# Optimizing a nanobody against a MurR/RpiR family regulator, swap by swap

The surface this binder covers is mixed: a greasy patch on the target's helices, ringed by charged and polar side chains, with a loop along one edge. The target is a MurR/RpiR family transcriptional regulator from an unclassified Rhizobium, possibly one domain of it. Such proteins typically control bacterial sugar metabolism genes. The binder is a 113-residue nanobody, numbered sequentially along the chain, not by an antibody scheme.

Target sequence: MVRAQSRLCAPKDLEAFRQMIATRLLVFPDRSERVARLALDRPEAIAFGTLQSVARECAVANTTVFRAAQAAGFDGFADFRMMFIRHVRSRHKEK

Starting nanobody: DVQLQASGGGSVQAGGSLRLSCVASQNLFDDYSWGWYRQVPGSQRERVALIKDDDTRYAGSVEGRFTISRDNAKNSIYLQMNNLKPEDSAVYYCRAQDAYSYWGQGTQVTVSS

Folding the sequences together gives this model.
């Protein structure tokens, strides 16, 4: 079974992110789940946030936000955030 | 504006060691994560090592041979590369990220067999 390869298969967009969580291809252990939940419930909080603001909102350490981005297959928060920025922008254009 | 300056590349025989350095123009350590990446011509840039505070991660191909570290007082990160192999030859880039991402200029590492 796949060990630490989930980082190489980052979701291409928010819909893929939701599906990978729903099918348990992505699993967020411990407090990093709080970051994933925020990302699903309020993607704009990620899109317009910083590592620190997201950590504060989730009541987790900054390293937990970093680990959540890595668990989702991204190298860090900026890469993770970009997926949400693209999502927010695409929804505004379609209106 | 944040600027990153990578250095420490060079030519070395297989089995040798090199230490790369990356200096930021500003203090970034409270909020930023850092990384080293490498690229050979014709390929995509690949992740080598990441660090945030004391949390580190490595590409499988370099684990056990490379060590990423930081020195907050000098606004710097390092990559200690031991037991170098010809396939480690590449241009190495440092990166800092939080909400935005900043890249350093590349430094060439060449490992001859």
């Amino acid at each position: 079974m796949v060990r630490a390869q989930s980082r190489l298969c980052a979701p291409k967009d928010l819909e893929a992110f939701r599906q990978m969580i729903a099918t348990r291809l992505l699993v967020f252990p411990d407090r990093s789940e709080r970051v994933a939940r925020l990302a699903l419930d309020r993607p704009e909080a990620i899109a317009f946030g910083t590592l620190q603001s997201v950590a504060r909102e989730c009541a987790v350490a900054n390293t937990t936000v970093f680990r959540a981005a890595q668990a989702a297959g991204f190298d860090g928060f900026a890469d993770f955030r970009m997926m949400f920025i693209r999502h927010v922008r695409s929804r505004h254009k379609e209106k | 504006d944040v600027q990153l300056q990578a250095s420490g590349g060079g030519s070395v025989q297989a089995g040798g060691s090199l230490r790369l350095s990356c200096v930021a123009s500003q203090n970034l350590f409270d909020d930023y994560s850092w990384g080293w990446y490498r690229q050979v011509p014709g390929s995509q840039r690949e992740r080598v090592a990441l660090i945030k505070d004391d949390d580190t991660r490595y590409a499988g191909s370099v684990e056990g041979r490379f060590t990423i570290s930081r020195d907050n007082a000098k606004n710097s990160i390092y990559l200690q590369m031991n037991n170098l192999k010809p396939e480690d030859s590449a241009v190495y880039y440092c990166r800092a990220q939080d909400a935005y991402s900043y890249w350093g200029q590349g430094t060439q590492v060449t490992v001859s067999s």

In the starting model, the binder's CDR2 did much of the work. Leu50 and Lys52 lay against the target's Phe66, Lys52 also met Leu51, and Asp55 formed a salt bridge with Arg67. Framework Arg47 paired with the target's Asp75, which also took a hydrogen bond from framework Tyr37. In CDR3, Arg95 paired with the target's Asp79, while Gln97 and Asp98 hydrogen-bonded to the target's backbone.

Every structure and every outcome here was computed, not measured, so experiments would have to confirm any of it. Each variant was compared with the reference, meaning the best design up to that point.

## 1. Methionine in place of Lys52

This single CDR2 swap was predicted to bind more weakly, so the reference kept Lys52. That lysine had rested against the target's Leu51 and Phe66. With methionine, the model gave no trustworthy placement at the interface. The contacts don't explain why, since an uncharged, greasy side chain should be at home beside those two residues.

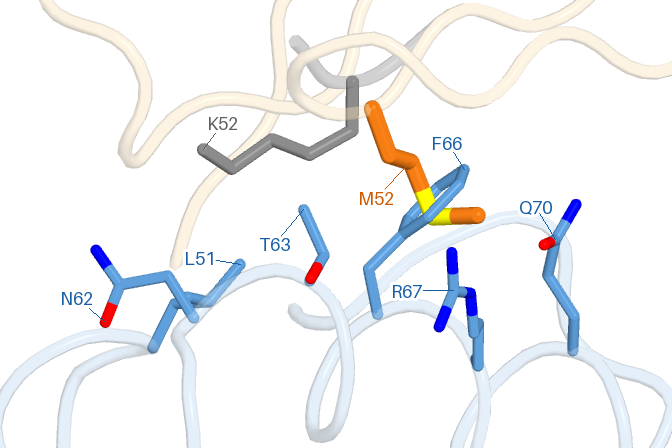
Methionine in place of the binder's Lys52 (old side chain gray, new one orange), laid onto the earlier design's pose, with the target's Leu51, Asn62, Thr63, Phe66, Arg67 and Gln70 in blue. Here and below, any dashes link polar atoms that lie close in one sampled model; the text counts only contacts that most of the models share.

## 2. Tyrosine in place of Ser33, serine in place of Asp53, tryptophan in place of Asp55

Together these swaps were predicted to bind more weakly, and none was kept. In the reference, Ser33 in CDR1 touched the target's Phe66, Asp53 touched Thr63, and Asp55 paired with Arg67. The variant's interface could not be placed reliably. Tryptophan has no charge to offer Arg67, which probably hurt, but three swaps at once leave the blame unassigned.

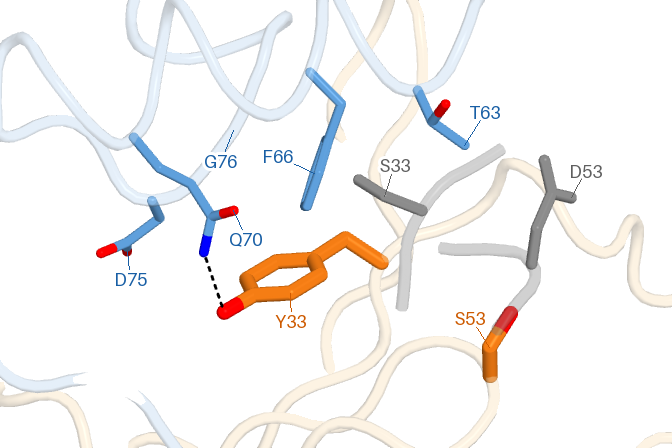
Tyrosine in place of Ser33 and serine in place of Asp53, with the target's Thr63, Phe66, Gln70, Asp75 and Gly76.

## 3. Glutamate in place of Asp30, glycine in place of Asp31, methionine in place of Lys52

This variant was predicted to bind much more tightly and became the new reference, carrying all three swaps. Asp30 and Asp31, both in CDR1, had only grazed the target. Glu30 now lay against the target's Gln52, while Gly31 still made only slight contact. Met52 reached Leu51, Asn62, Thr63 and Phe66, a wider footprint than the lysine had. Arg95 gained a salt bridge with Asp75, although Arg47 lost its packing there. Methionine's greasy side chain plausibly suited this patch, but the same swap had fared worse alone, so the gain belongs to the combination.

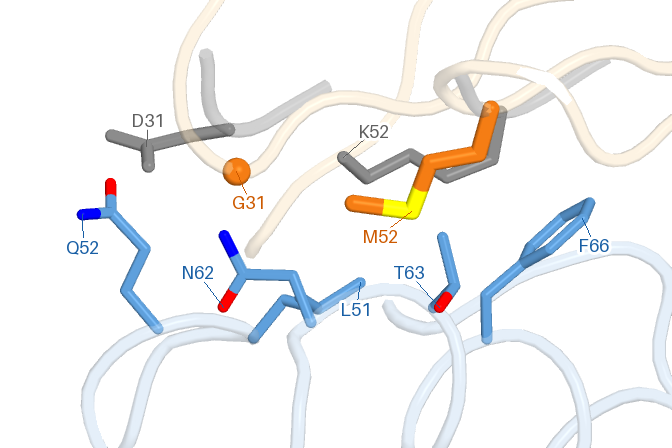
Methionine in place of Lys52 and glycine in place of Asp31, with the target's Leu51, Gln52, Asn62, Thr63 and Phe66.

## 4. Phenylalanine in place of Asp98

This lone CDR3 swap was predicted to bind much more weakly, and Asp98 stayed. In the reference, Asp98 shared a backbone-to-backbone hydrogen bond with the target's Ala78; in the starting model its side chain had also bonded to the backbone of Leu51. No dependable pose came back for Phe98. Its large, nonpolar ring cannot hydrogen-bond as aspartate can, a likely part of the problem.

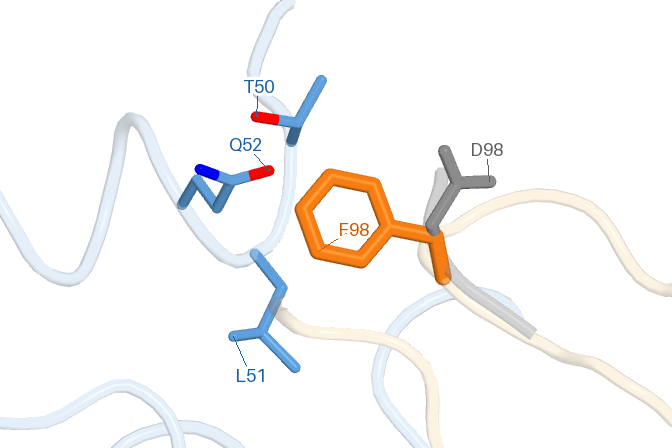
Phenylalanine in place of Asp98, laid onto the earlier design's pose, with the target's Thr50, Leu51 and Gln52.

## 5. Phenylalanine in place of Leu50, phenylalanine in place of Tyr100

The pair was predicted to bind much more weakly, and the reference was unchanged. Leu50, in CDR2, had packed against the target's Asp75, while Tyr100 in CDR3 came only marginally close to Ala78 and Arg81. Neither new side chain could be placed with confidence. Phenylalanine is bulkier than leucine and may have crowded position 50, but the two swaps were never separated.

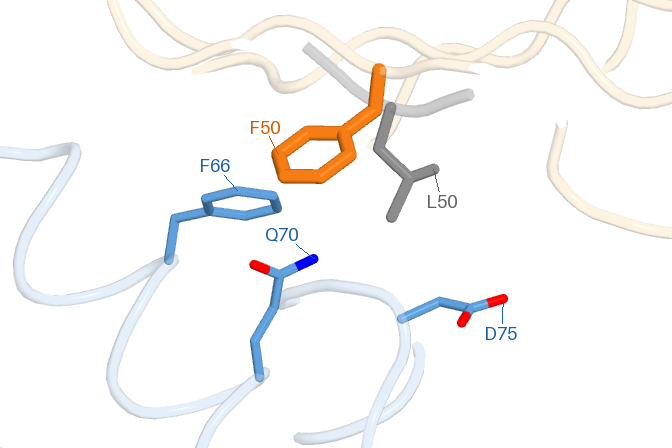
Phenylalanine in place of Leu50, with the target's Phe66, Gln70 and Asp75.

## 6. Aspartate in place of Phe29, asparagine in place of Arg57

Both swaps were carried into a new reference, as this variant was predicted to bind more tightly. Phe29, in CDR1, had no steady partner on the target; Asp29 hydrogen-bonded to Gln52. Arg57, in CDR2, had sat near the target's Arg67, positive beside positive, whereas Asn57 hydrogen-bonded to Gln70. Relief of that repulsion probably helped, though the two swaps can't be credited separately. The salt bridge between Arg95 and the target's Asp75 disappeared, yet the prediction still improved.

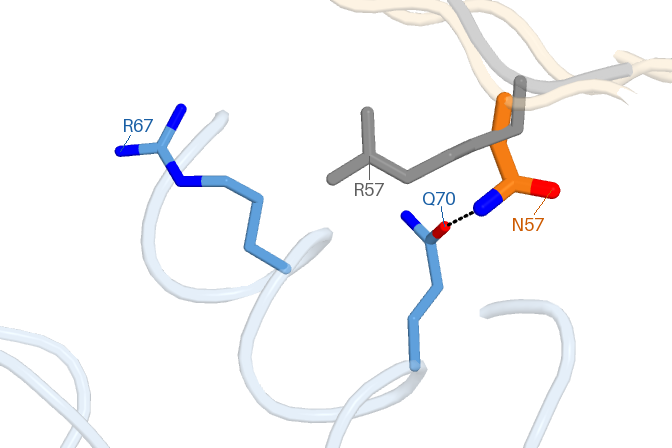
Asparagine in place of Arg57, with the target's Arg67 and Gln70.

## 7. Aspartate in place of Gly31, lysine in place of Leu50, aspartate in place of Arg95

The prediction was much weaker binding, and all three were dropped. Gly31 had made only light contact with the target, Leu50 had packed on Phe66 and Asp75, and Arg95 had held a salt bridge with Asp79. The model lost a credible arrangement for all three positions. Aspartate at 95 would set negative against the target's negative Asp79, a plausible source of trouble, but not one this variant isolated.

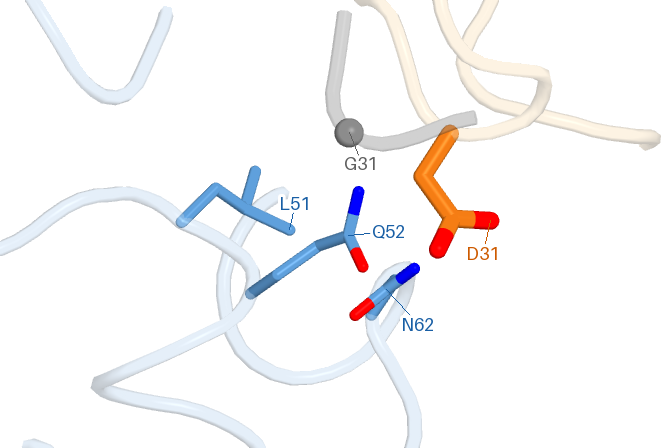
Aspartate in place of Gly31, laid onto the earlier design's pose, with the target's Leu51, Gln52 and Asn62.

## 8. Proline in place of Gln97

On its own, this CDR3 swap was predicted to bind much more weakly, so Gln97 remained. That glutamine had packed on the target's Gly76 and Ala78 while its side chain hydrogen-bonded to the backbone of Ala78 and Asp79. Pro97 had no reliable pose. Proline's side chain cannot form hydrogen bonds, which likely explains at least part of the loss.

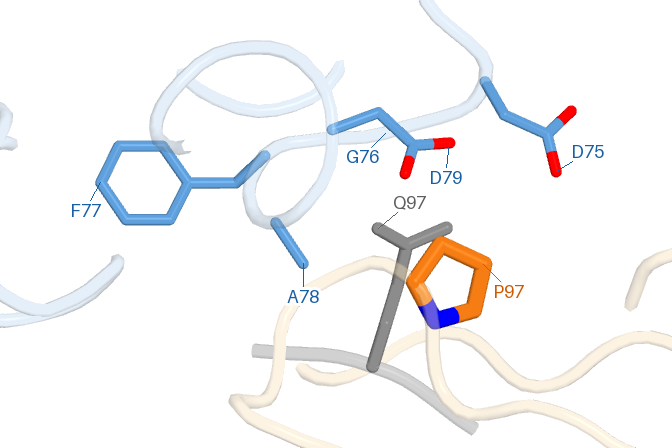
Proline in place of Gln97, with the target's Asp75, Gly76, Phe77, Ala78 and Asp79.

## 9. Threonine in place of Gly31, tyrosine in place of Asn57, tyrosine in place of Gln97

This set was predicted to bind much more weakly, leaving the reference as it was. At stake were Gly31's light contacts, Asn57's hydrogen bond to the target's Gln70, and Gln97's packing and backbone hydrogen bonds around Ala78. None of the replacements settled into a believable position. All three are larger than what they replaced, so crowding is possible, but the culprit can't be singled out.

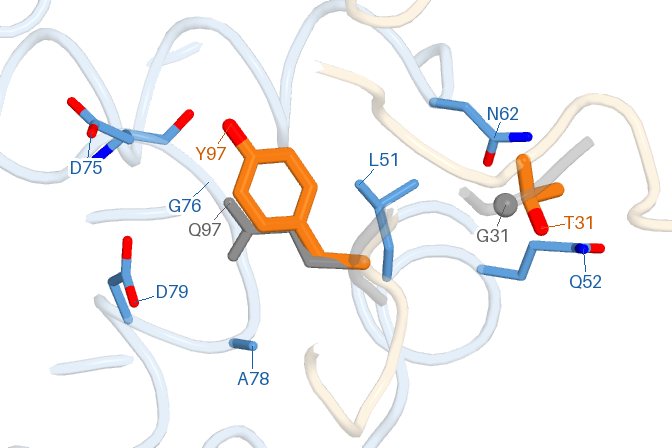
Tyrosine in place of Gln97 and threonine in place of Gly31, laid onto the earlier design's pose, with the target's Leu51, Gln52, Asn62, Asp75, Gly76, Ala78 and Asp79.

## 10. Glutamate in place of Asp53, valine in place of Asn57, leucine in place of Gln97

Again the variant was predicted to bind much more weakly, and nothing was kept. Asp53 had packed on the target's Thr63, Asn57 had bonded to Gln70, and Gln97 had bonded to the backbone of Ala78 and Asp79. The new side chains had no trustworthy pose. Valine and leucine cannot hydrogen-bond through their side chains, so those bonds had no replacement, though glutamate's share is unknown.

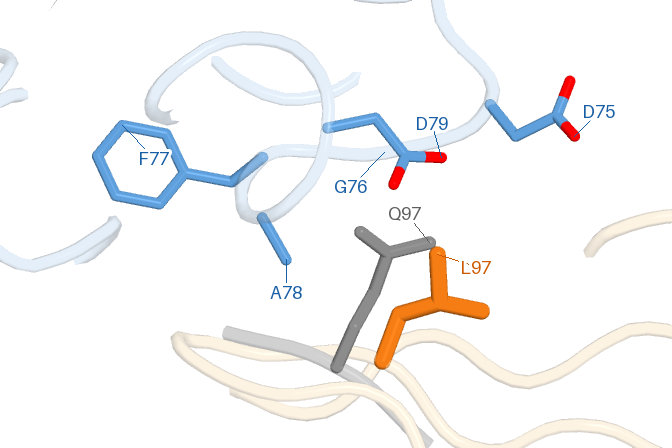
Leucine in place of Gln97, with the target's Asp75, Gly76, Phe77, Ala78 and Asp79.

## 11. Threonine in place of Asp53

Tested alone, this swap was predicted to bind much more weakly, and Asp53 stayed. Asp53 had packed against the target's Thr63; Thr53 made only fleeting contact with it. Arg47 also moved away from the target's Arg7, which should, if anything, have eased a repulsion. The lost packing points the right way, but it looks too small to explain so large a drop.

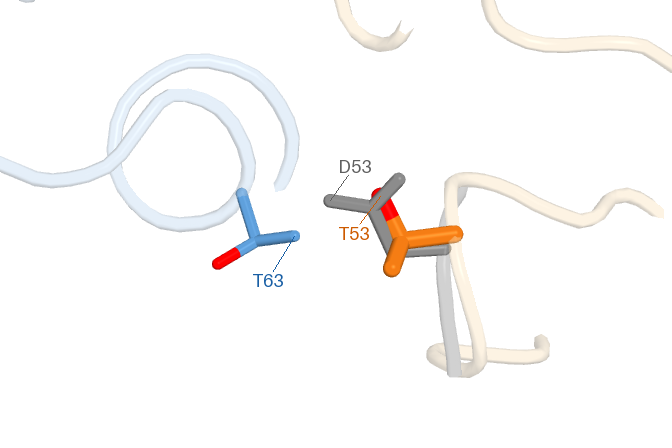
Threonine in place of Asp53, with the target's Thr63.

## 12. Tyrosine in place of Arg95, threonine in place of Gln97, tyrosine in place of Asp98

These three CDR3 swaps were predicted to bind much more weakly, and the reference held. They replaced Arg95, with its salt bridge to the target's Asp79; Gln97, with its bonds to the backbone of Ala78 and Asp79; and Asp98, which bonded to the backbone of Leu51. The variant's loop had no dependable placement. Tyrosine lacks the positive charge Asp79 had been paired with, a probable cost, but one mixed with the others.

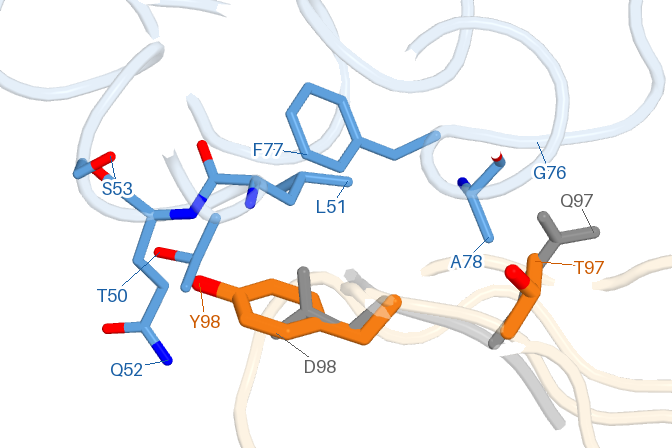
Threonine in place of Gln97 and tyrosine in place of Asp98, laid onto the earlier design's pose, with the target's Thr50, Leu51, Gln52, Ser53, Gly76, Phe77 and Ala78.

## 13. Methionine in place of Leu50, serine in place of Asp55

This pair was predicted to bind more weakly and was not kept. Here the model did show the new contacts. Met50 still packed on the target's Phe66 but no longer on Asp75. Ser55 kept Thr63 but lost Phe66 and the salt bridge with Arg67. Elsewhere, Arg95 gained a salt bridge with Asp75, and Asp29 lost its hydrogen bond to Gln52. Serine's missing charge was probably costly, though methionine may have contributed.

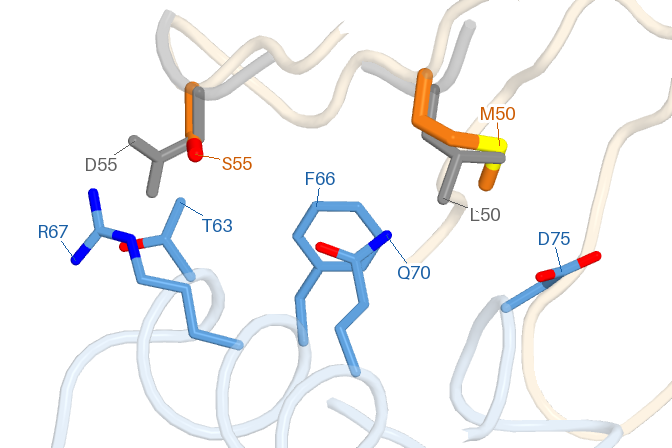
Serine in place of Asp55 and methionine in place of Leu50, with the target's Thr63, Phe66, Arg67, Gln70 and Asp75.

## 14. Leucine in place of Asp98

This single swap was predicted to bind much more weakly, so Asp98 was retained. Its side chain had bonded to the backbone of the target's Leu51, and its own backbone to that of Ala78. Leu98 could not be positioned confidently. Leucine is nonpolar and could not have replaced the side-chain bond, the likeliest reason for the drop.

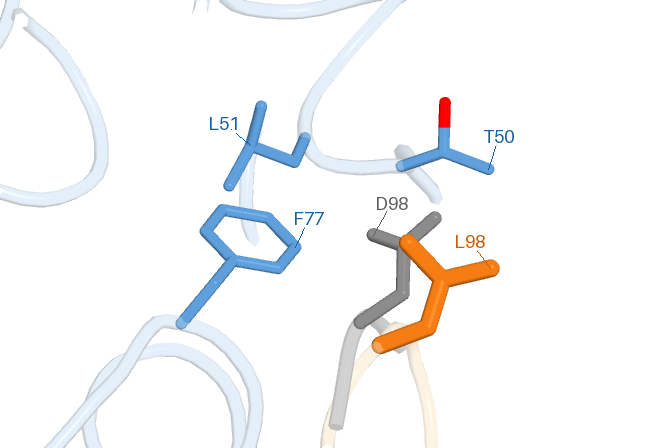
Leucine in place of Asp98, with the target's Thr50, Leu51 and Phe77.

## 15. Valine in place of Leu50, phenylalanine in place of Met52, arginine in place of Ser101

The trio was predicted to bind much more weakly, and the reference did not change. Leu50 had packed on the target's Phe66 and Asp75, and Met52 on Leu51, Asn62, Thr63 and Phe66; Ser101 had only skimmed Ala78. No solid pose emerged. Greasy side chains remained at 50 and 52, so size or shape may matter there, but the large arginine clouds the picture.

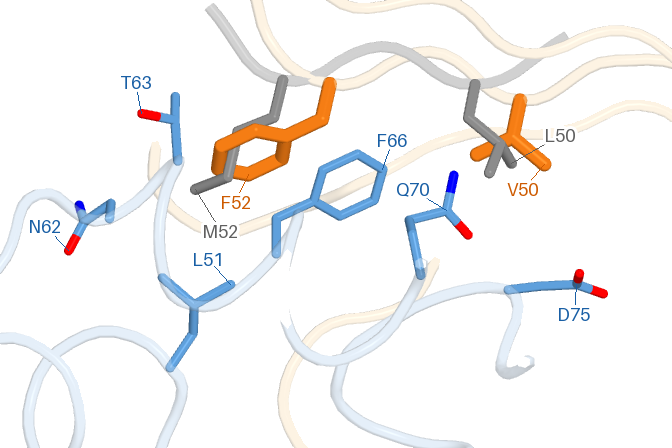
Phenylalanine in place of Met52 and valine in place of Leu50, with the target's Leu51, Asn62, Thr63, Phe66, Gln70 and Asp75.

## 16. Asparagine in place of Asp98

This lone swap was predicted to bind more tightly and became the reference. Asn98 kept the side-chain bond to the backbone of the target's Leu51 and the backbone-to-backbone bond with Ala78, and added a hydrogen bond to Gln52. Asparagine is nearly the same size as aspartate, polar but uncharged, which probably let it keep the old bonds while gaining another.

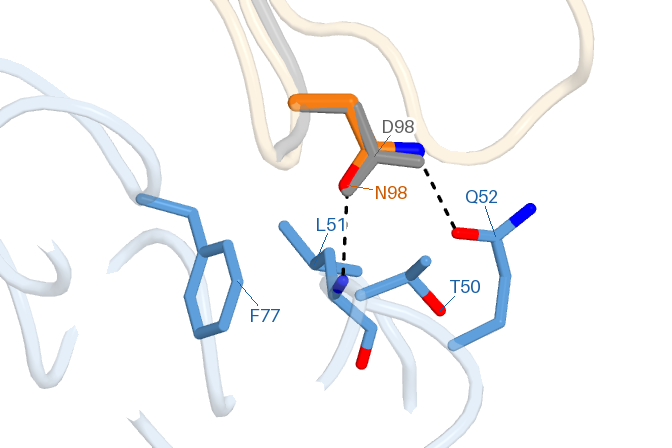
Asparagine in place of Asp98, with the target's Thr50, Leu51, Gln52 and Phe77.

## The best design, and what this target wants

The last reference was the overall best, predicted to bind much more tightly than the starting nanobody. It carried Asp29, Glu30, Gly31, Met52, Asn57 and Asn98.

Final nanobody: DVQLQASGGGSVQAGGSLRLSCVASQNLDEGYSWGWYRQVPGSQRERVALIMDDDTNYAGSVEGRFTISRDNAKNSIYLQMNNLKPEDSAVYYCRAQNAYSYWGQGTQVTVSS

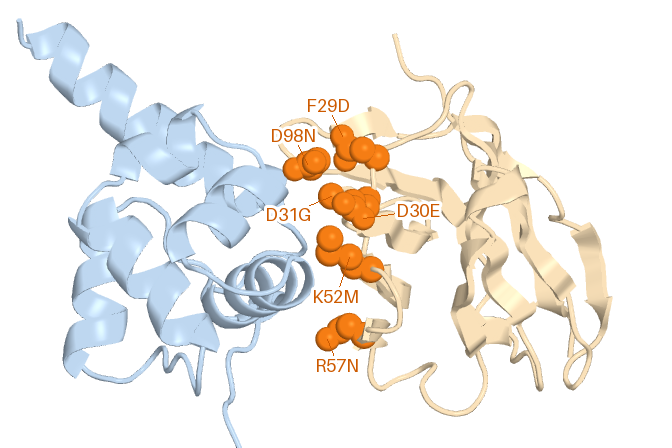
The whole final complex, with the target in pale blue, the binder in pale orange and the side chains that differ from the start as orange spheres.

The predictions favor a greasy center in CDR2. Leu50 and Met52 covered the target's Phe66, with Met52 extending to Leu51. Every replacement of Leu50 fared worse, though always alongside other swaps. Methionine at 52 paid off only together with the CDR1 changes, so it is best treated as dependent on its surroundings.

Around that center, they favor matched charges: a negative residue at 55 for the target's Arg67, and a positive one at 95 for Asp79. Both rest on combined swaps. Arg47 and Tyr37, which met Asp75, were never varied. Asp53 also looks worth keeping, since threonine alone did badly there, for reasons the contacts only partly show.

CDR3 carries the clearest lessons. Position 98 wants a compact, polar side chain that can bond to the backbone of Leu51: asparagine beat aspartate, while phenylalanine and leucine each failed alone. Position 97 favors glutamine, which reaches the backbone of Ala78 and Asp79; proline alone was much worse. At 57, asparagine's bond to Gln70 looks preferable to an arginine close to Arg67, although that gain was shared with Asp29.

What to avoid, then, is a nonpolar side chain at 98, the loss of glutamine at 97, and like charges facing each other across the interface.